Designing a minibinder against a Microbacterium winged helix protein

The target is a winged helix DNA-binding domain-containing protein from an unclassified Microbacterium.

Target sequence: MDPACLRSDAATLLTALTPGKKRRSTIRGILSTWDMVQVGMPSRETLEATAGALSAAKLITIDDDWRLSLTAEGARIRAIPSGWAGMRTLPSVIEKHLPPLATDPRVTLPAELYDSARADHLRPRRGTPRGLRWFLEWGQPSWRRNRDR

Starting binder: SEEEDEALVDELYSLLEELVKVIESPSVSKAKGERILALMREILDVLEKLAKSGGYEDFVDKVYSLVWEVYNQ

Computed backbone of the complex, before any changes:
């Protein structure tokens, strides 16, 4: 993997992890968030390389079930960007604060786990979240509610 | 401008309404899943534009959280 691509993709992975102590992220959740941030899913090889690099830099931990967690330093870097505004710019901000990353990760993401997560991400959603329905009915800015429809 | 912001909010509501319509359709096809993801990506594009406008920070944060819930169902 190109070192510049590795660094950029590692920032995206760090962005995709659930912020906060002792919060664990699944590969499926990571694929979903990555897809939102970058308009596309990473390959298994990209996840493997970026997770390995971040783990070697002591910014994340990877458990036996391939749930990823932020270390204290990973969480500090993940928290540097503020707010939700400009979510797609978060990786570029995070990238600036990453230490040098190794290009030879020594982790293996099982193909079956990745393929299952990818299939789950692509599966059609079956129901509308209750909050989204409420928002469509009641969540508008006041100027819009007062307009003649 | 105010007119541009109002147009962005109207576009956002149109996309959210279409998203709900597609989610609730009876299909279970791969095409439905792809359509949902495409709509969510369009919604994110509109949210980014509103975020740059200013004055919509809480609204943008709320909608973003709702879209995240769809992804993480």
């Amino acid at each position: 993997m190109d070192p510049a691509c590795l660094r950029s993709d590692a920032a995206t992975l760090l962005t995709a992890l659930t912020p906060g102590k002792k919060r664990r992220s699944t590969i499926r959740g990571i694929l979903s968030t990555w897809d939102m941030v970058q308009v596309g899913m990473p390959s298994r090889e990209t996840l493997e390389a970026t997770a390995g690099a971040l783990s070697a830099a002591k910014l994340i931990t990877i458990d036996d079930d391939w749930r990823l967690s932020l270390t204290a330093e990973g969480a500090r870097i993940r928290a540097i960007p503020s707010g939700w505004a400009g979510m797609r710019t978060l990786p570029s901000v995070i990238e600036k604060h990453l230490p040098p990353l190794a290009t030879d990760p020594r982790v293996t993401l099982p193909a079956e786990l990745y393929d299952s997560a990818r299939a789950d991400h692509l599966r059609p959603r079956r129901g509308t979240p209750r909050g989204l329905r409420w928002f469509l009915e009641w969540g508008q800015p006041s100027w819009r509610r007062n307009r003649d429809r | 401008s105010e007119e541009e912001d109002e147009a962005l909010v109207d576009e956002l509501y149109s996309l959210l309404e279409e998203l709900v319509k597609v989610i609730e359709s009876p299909s279970v096809s791969k095409a439905k899943g792809e359509r949902i993801l495409a709509l969510m990506r369009e919604i994110l594009d509109v949210l980014e534009k509103l975020a740059k406008s200013g004055g919509y920070e809480d609204f943008v944060d709320k909608v973003y959280s709702l879209v995240w819930e769809v992804y993480n169902q």

Every structure and effect on binding described here comes from computation, not from an experiment.

Q: The starting binder is the first baseline. Its Y13 lies against target F135, L136, Q140 and R144, while V28 grazes target P124 and R126. What do Y13Q and V28F do?

A: They are predicted to impair binding greatly, and no reliable pose emerges. Losing the ring at 13 may be responsible, but V28F could contribute.

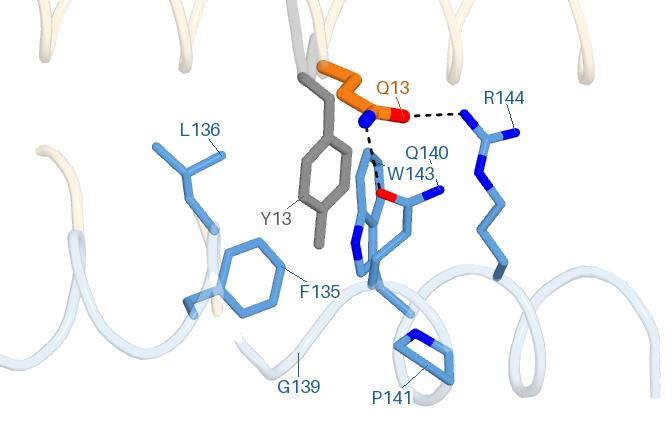
Y13Q near target F135, L136 and Q140, with the old side chain gray, the new one orange and target residues blue. Here and below, any dashes link polar atoms that lie close in one sampled model; the discussion ignores those that don't recur across predictions.

Q: Binder N72 only brushes target R28 and G29. What about N72H together with Y13F?

A: Predicted affinity is much higher, and this variant becomes the baseline. F13 gives up a hydrogen bond to the target Q140 backbone but adds contacts with G139 and P141. H72 hydrogen-bonds to target T33 and the G29 backbone. Either site could explain the gain.

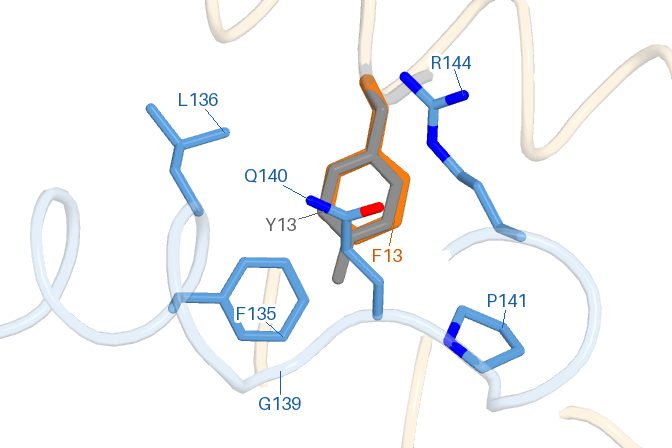
Y13F beside target F135, G139, Q140 and P141.

Q: Binder E6 touches target W143, and R41 forms a salt bridge with target D35. How do E6K and R41Y fare?

A: They underperform badly in silico. K6 still touches W143, while Y41 hydrogen-bonds to D35. The lost charge pair probably matters, as may placing lysine near the target's arginines.

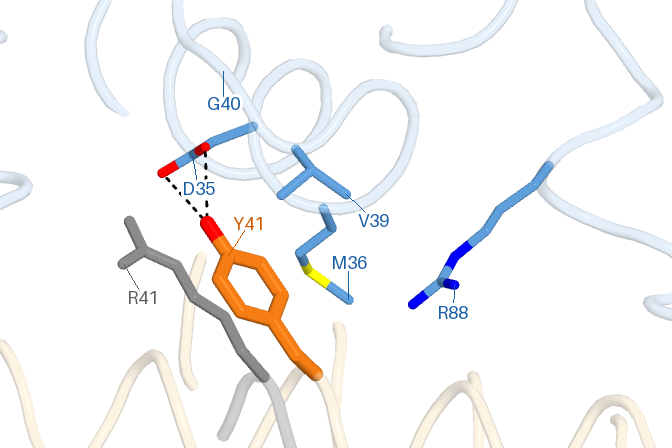
R41Y beside target D35, M36 and V39.

Q: Binder L37 rests on target H121 and L122, and E48 on target R88. What follows from L37V and E48G?

A: Predicted affinity is much lower. V37 meets target D35 and M36 instead, and G48 hardly reaches the target. Glycine may also destabilize the binder's second helix.

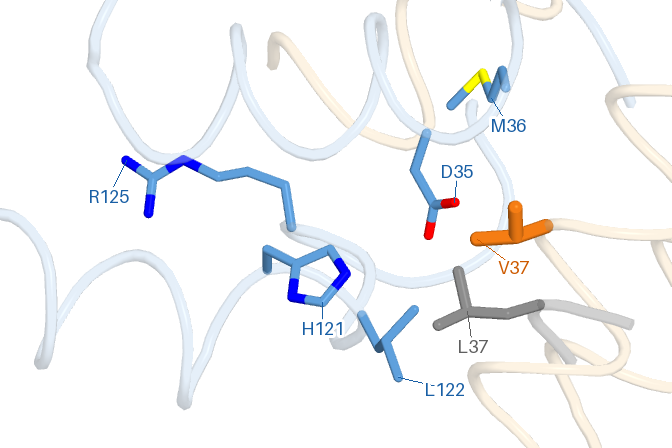
L37V among target D35, M36, H121 and L122.

Q: Binder L16 contacts target F135 and L136, and H72 bonds to target G29 and T33. What happens with L16I and H72Y?

A: The pair is predicted to impair binding severely, leaving no trustworthy pose. Tyrosine may be unable to reproduce histidine's hydrogen bonds, though its effect is not isolated.

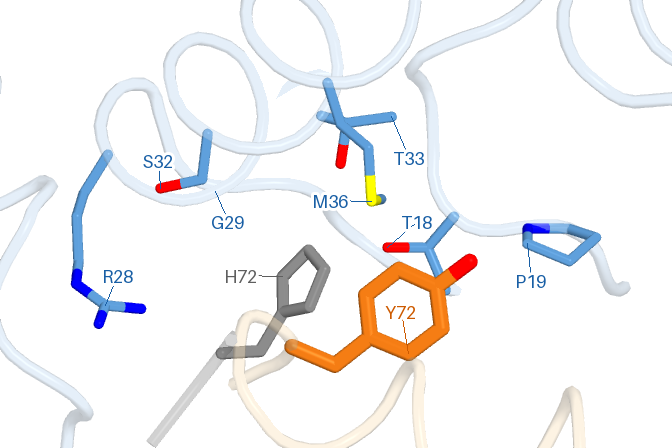
H72Y near target G29, S32 and T33.

Q: Binder F13 sits by target F135 and G139. What if F13Y restores the tyrosine while H72F replaces the histidine at target T33?

A: Predicted affinity falls sharply, with no dependable pose. The starting binder docked with Y13, which casts suspicion on F72, whose ring cannot make histidine's hydrogen bonds.

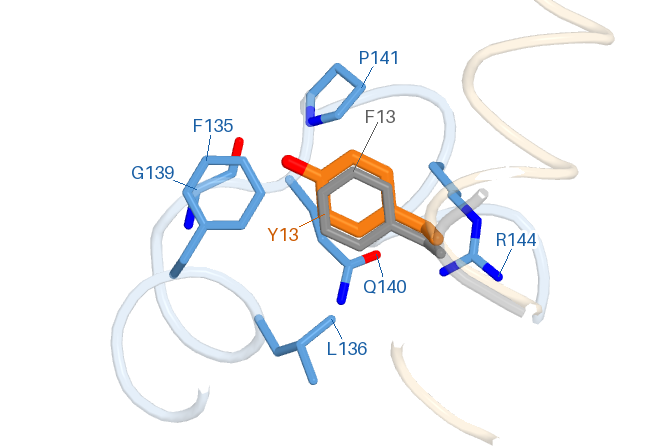
F13Y near target F135, G139 and Q140.

Q: Binder V20 touches target T128, L132 and L136, and I23 touches target R125 and G127. What do V20S and I23M bring?

A: They are predicted to improve binding, and both join the baseline. S20 hydrogen-bonds to target T128, while M23 reaches target P129 and pairs backbone to backbone with G127. This target loop seems to favor hydrogen-bonding partners.

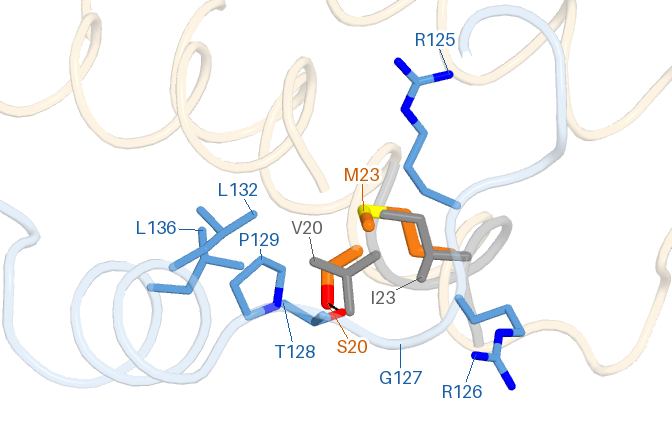
I23M and V20S along target R125, G127, T128 and P129.

Q: Binder L37 now leans on target H121, and H72 still bonds to target G29 and T33. How does L37H with H72F compare?

A: It underperforms by a wide margin in silico. H37 gains a hydrogen bond to target D35, but F72 loses the histidine's bonds, plausibly the greater cost.

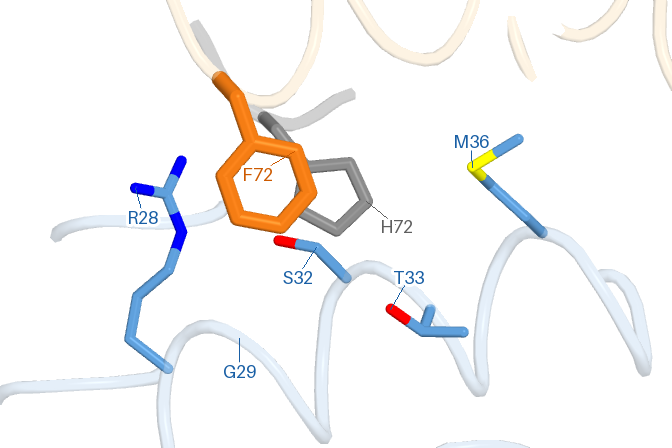
H72F beside target R28, G29, S32 and T33.

Q: Binder F59 contacts target F135, and Q73 bonds to the backbone of target R126 and G127. What about F59I and Q73M?

A: Predicted affinity is about the same, so the baseline stays. I59 adds target W143, and M73 lies on target R125 and P129, its backbone bonding to R28. Contacts lost by the binder's first helix may offset these gains.

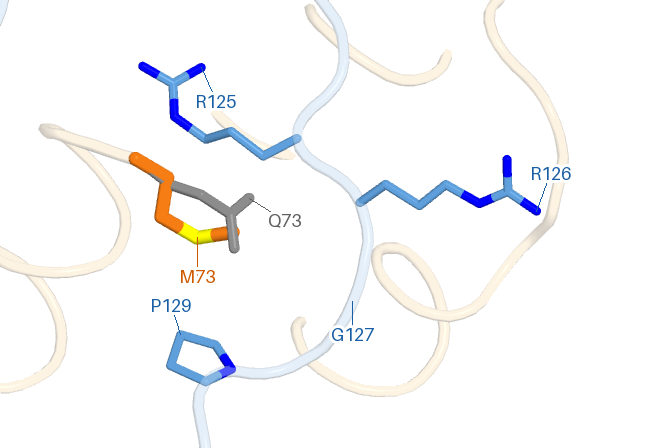
Q73M beside target R125, R126, G127 and P129.

Q: Binder M23 and E69 both touch target P129, while G33 skims target L122 to P124. What comes of M23E, G33Y and E69N?

A: Predicted affinity is far lower, and the pose is uncertain. A charge at 23 or bulk at 33 might disturb the fit, but there are no contacts to confirm this.

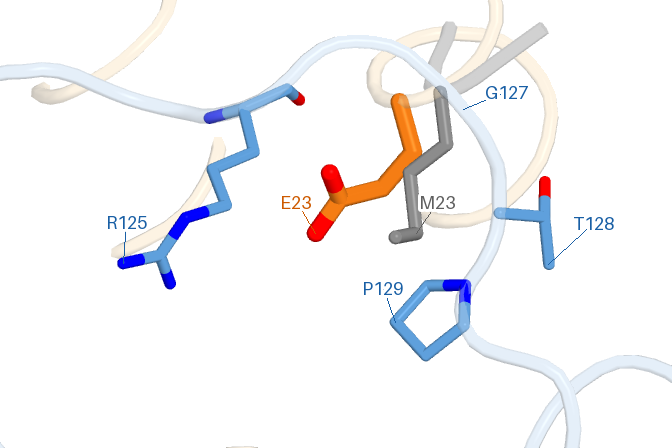
M23E near target R125, G127, T128 and P129.

Q: Binder D10 forms salt bridges with target R144 and R147, while E24 pairs with target R133 and hydrogen-bonds to T128. What do D10E and E24L change?

A: They are predicted to impair binding strongly. E10 keeps its salt bridges, whereas L24 merely touches T128, making the lost polar bonds at 24 the likelier cause.

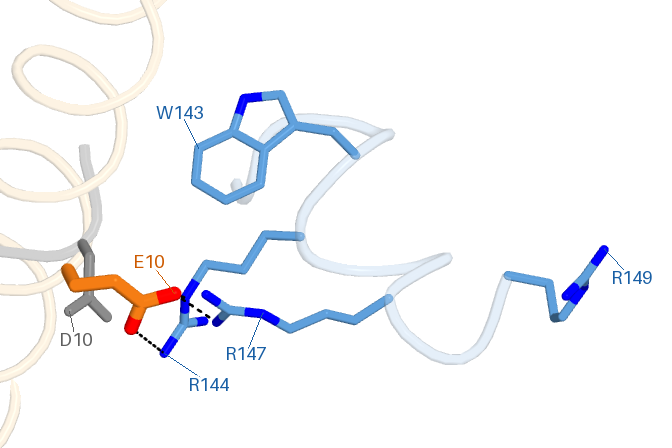
D10E beside target W143, R144 and R147.

Q: Binder K32 bonds to the target R125 backbone, R41 pairs with target D35, and V67 grazes target M36. How do K32E, R41I and V67W perform?

A: They underperform heavily in silico and give no credible pose. Removing both positive side chains probably costs their bonds, and tryptophan may crowd the interface.

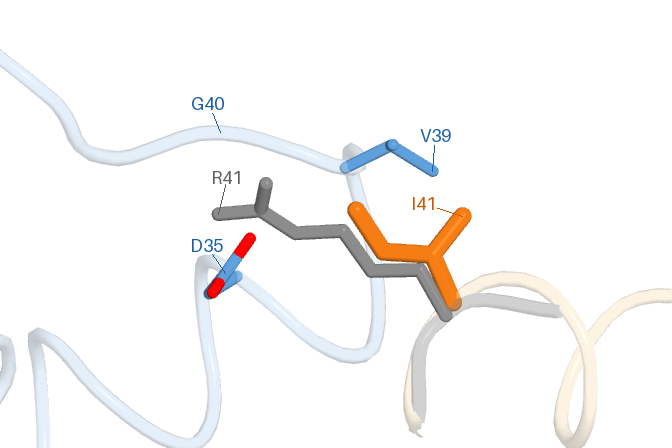
R41I near target D35, V39 and G40, with the variant laid onto the earlier pose.

Q: Binder E17 pairs with target R144, Y64 contacts target M36, W84 and M87, and H72 bonds to target T33. What about E17R, Y64W and H72N?

A: Predicted affinity drops steeply. R17 loses the salt bridge, W64 retains only M36, and N72 makes no lasting contact. Any of these losses could contribute.

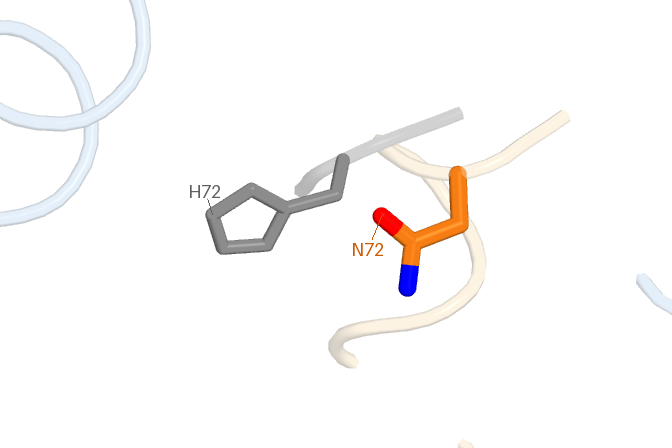
H72N, with the old binder laid onto the new pose and no target residue close enough to draw.

Q: Binder Y64 sits on target M36, W84 and M87, S65 has no stable partner, and Q73 touches target R125. What happens with Y64W, S65P and Q73M?

A: The variant outperforms the baseline in silico and replaces it. W64 keeps the tyrosine's partners, P65 meets target W84, and the M73 backbone bonds to target R28 and R123. Added nonpolar packing may help, but no single mutation earns the credit: Y64W and Q73M each appeared earlier in variants that brought no gain.

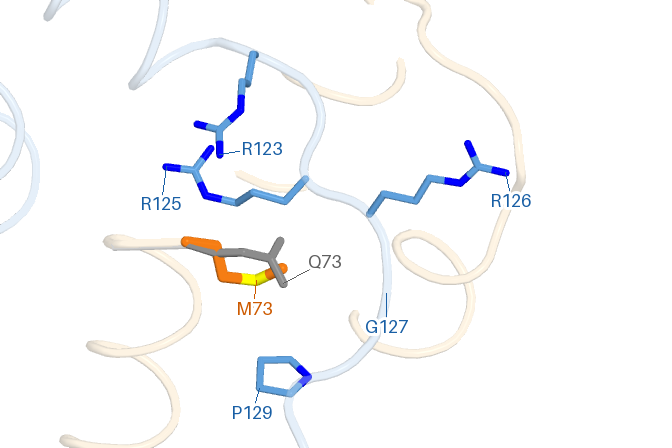
Q73M beside target R123, R125 and P129.

Q: Binder E57 scarcely reaches target A85, while F59 lies against target F135 and W143. What is the effect of E57D and F59L?

A: Predicted affinity is much lower. The pose shifts, D57 has no steady partner, and L59 keeps only W143. Since isoleucine retained F135 and was tolerated, that contact may matter more than a ring at 59.

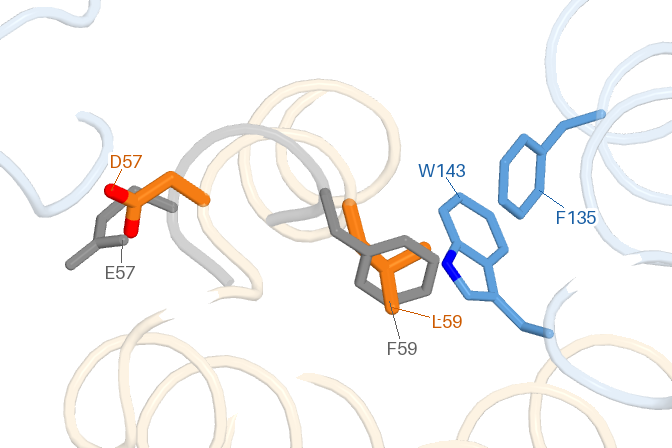
F59L and E57D with target F135 and W143, the old binder laid onto the new pose.

Q: Binder D61 bonds to the backbone of target W84 and A85, W64 covers target M36, W84 and M87, and M73 touches target R125 and P129. How do D61I, W64L and M73D fare?

A: They are predicted to impair binding greatly. I61 loses its hold and L64 keeps only M87. A salt bridge from D73 to target R125 apparently cannot compensate.

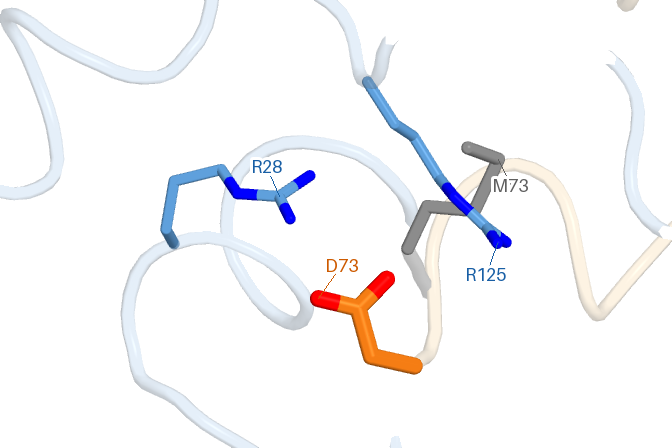
M73D with target R28 and R125, the old binder laid onto the new pose.

Q: Binder F13 contacts target F135, G139 and Q140, while M23 and V70 touch target T128 and P129, respectively. What do F13Y, M23L and V70L do?

A: They underperform severely in silico. Both leucines preserve the old contacts, while Y13 leaves G139 and bonds to the Q140 backbone. Binder Y56 and F59 lose target W143, but the contacts do not clearly explain so large a drop.

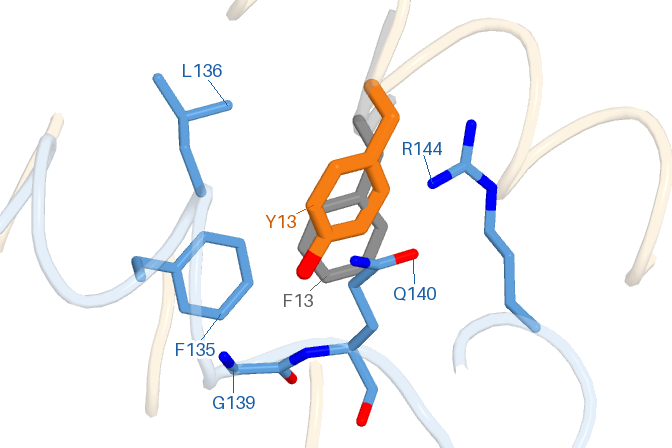
F13Y beside target F135, L136, G139 and Q140.

Q: Binder D10 forms a salt bridge with target R144, and V28 brushes target P124. What results from D10Q and V28P?

A: Predicted affinity is far lower. Q10 trades the salt bridge for a hydrogen bond, P28 stays peripheral, and binder K32 loses its bond to target R125. The missing charge or a proline-altered binder loop could be responsible.

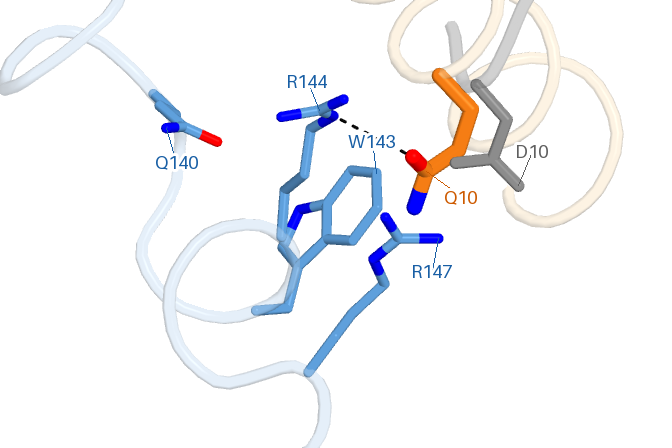
D10Q beside target W143, R144 and R147.

The best design carries Y13F, V20S, I23M, Y64W, S65P, N72H and Q73M. Its interface is confidently modelled, and its predicted affinity is much higher than the starting binder's.

Final binder: SEEEDEALVDELFSLLEELSKVMESPSVSKAKGERILALMREILDVLEKLAKSGGYEDFVDKVWPLVWEVYHM

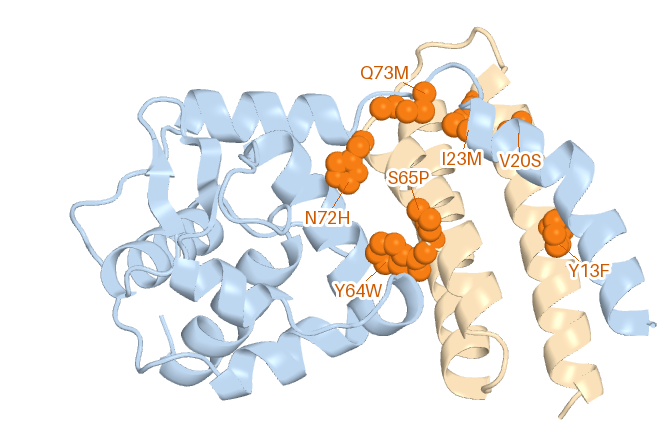
The final complex, with the target pale blue, the binder pale orange and side chains that differ from the start as orange spheres.

Because mutations came in groups, the preferences at single positions are inferences. The predictions favor nonpolar binder residues at two patches: F13, L16 and F59 against target F135, and a large aromatic at 64 against target M36, W84 and M87, with P65 alongside. Along the target loop from R123 to P129, they favor hydrogen bonds from binder S20, E24 and K32, with methionines at 23 and 73.

Elsewhere, they favor histidine at binder 72 for target G29 and T33, acids at 10 and 24 for target R144 and R133, aspartate at 61 for the target backbone, and arginine at 41 for target D35. They argue against replacing H72, removing those charges, or trimming the side chains at binder 13, 37 and 64.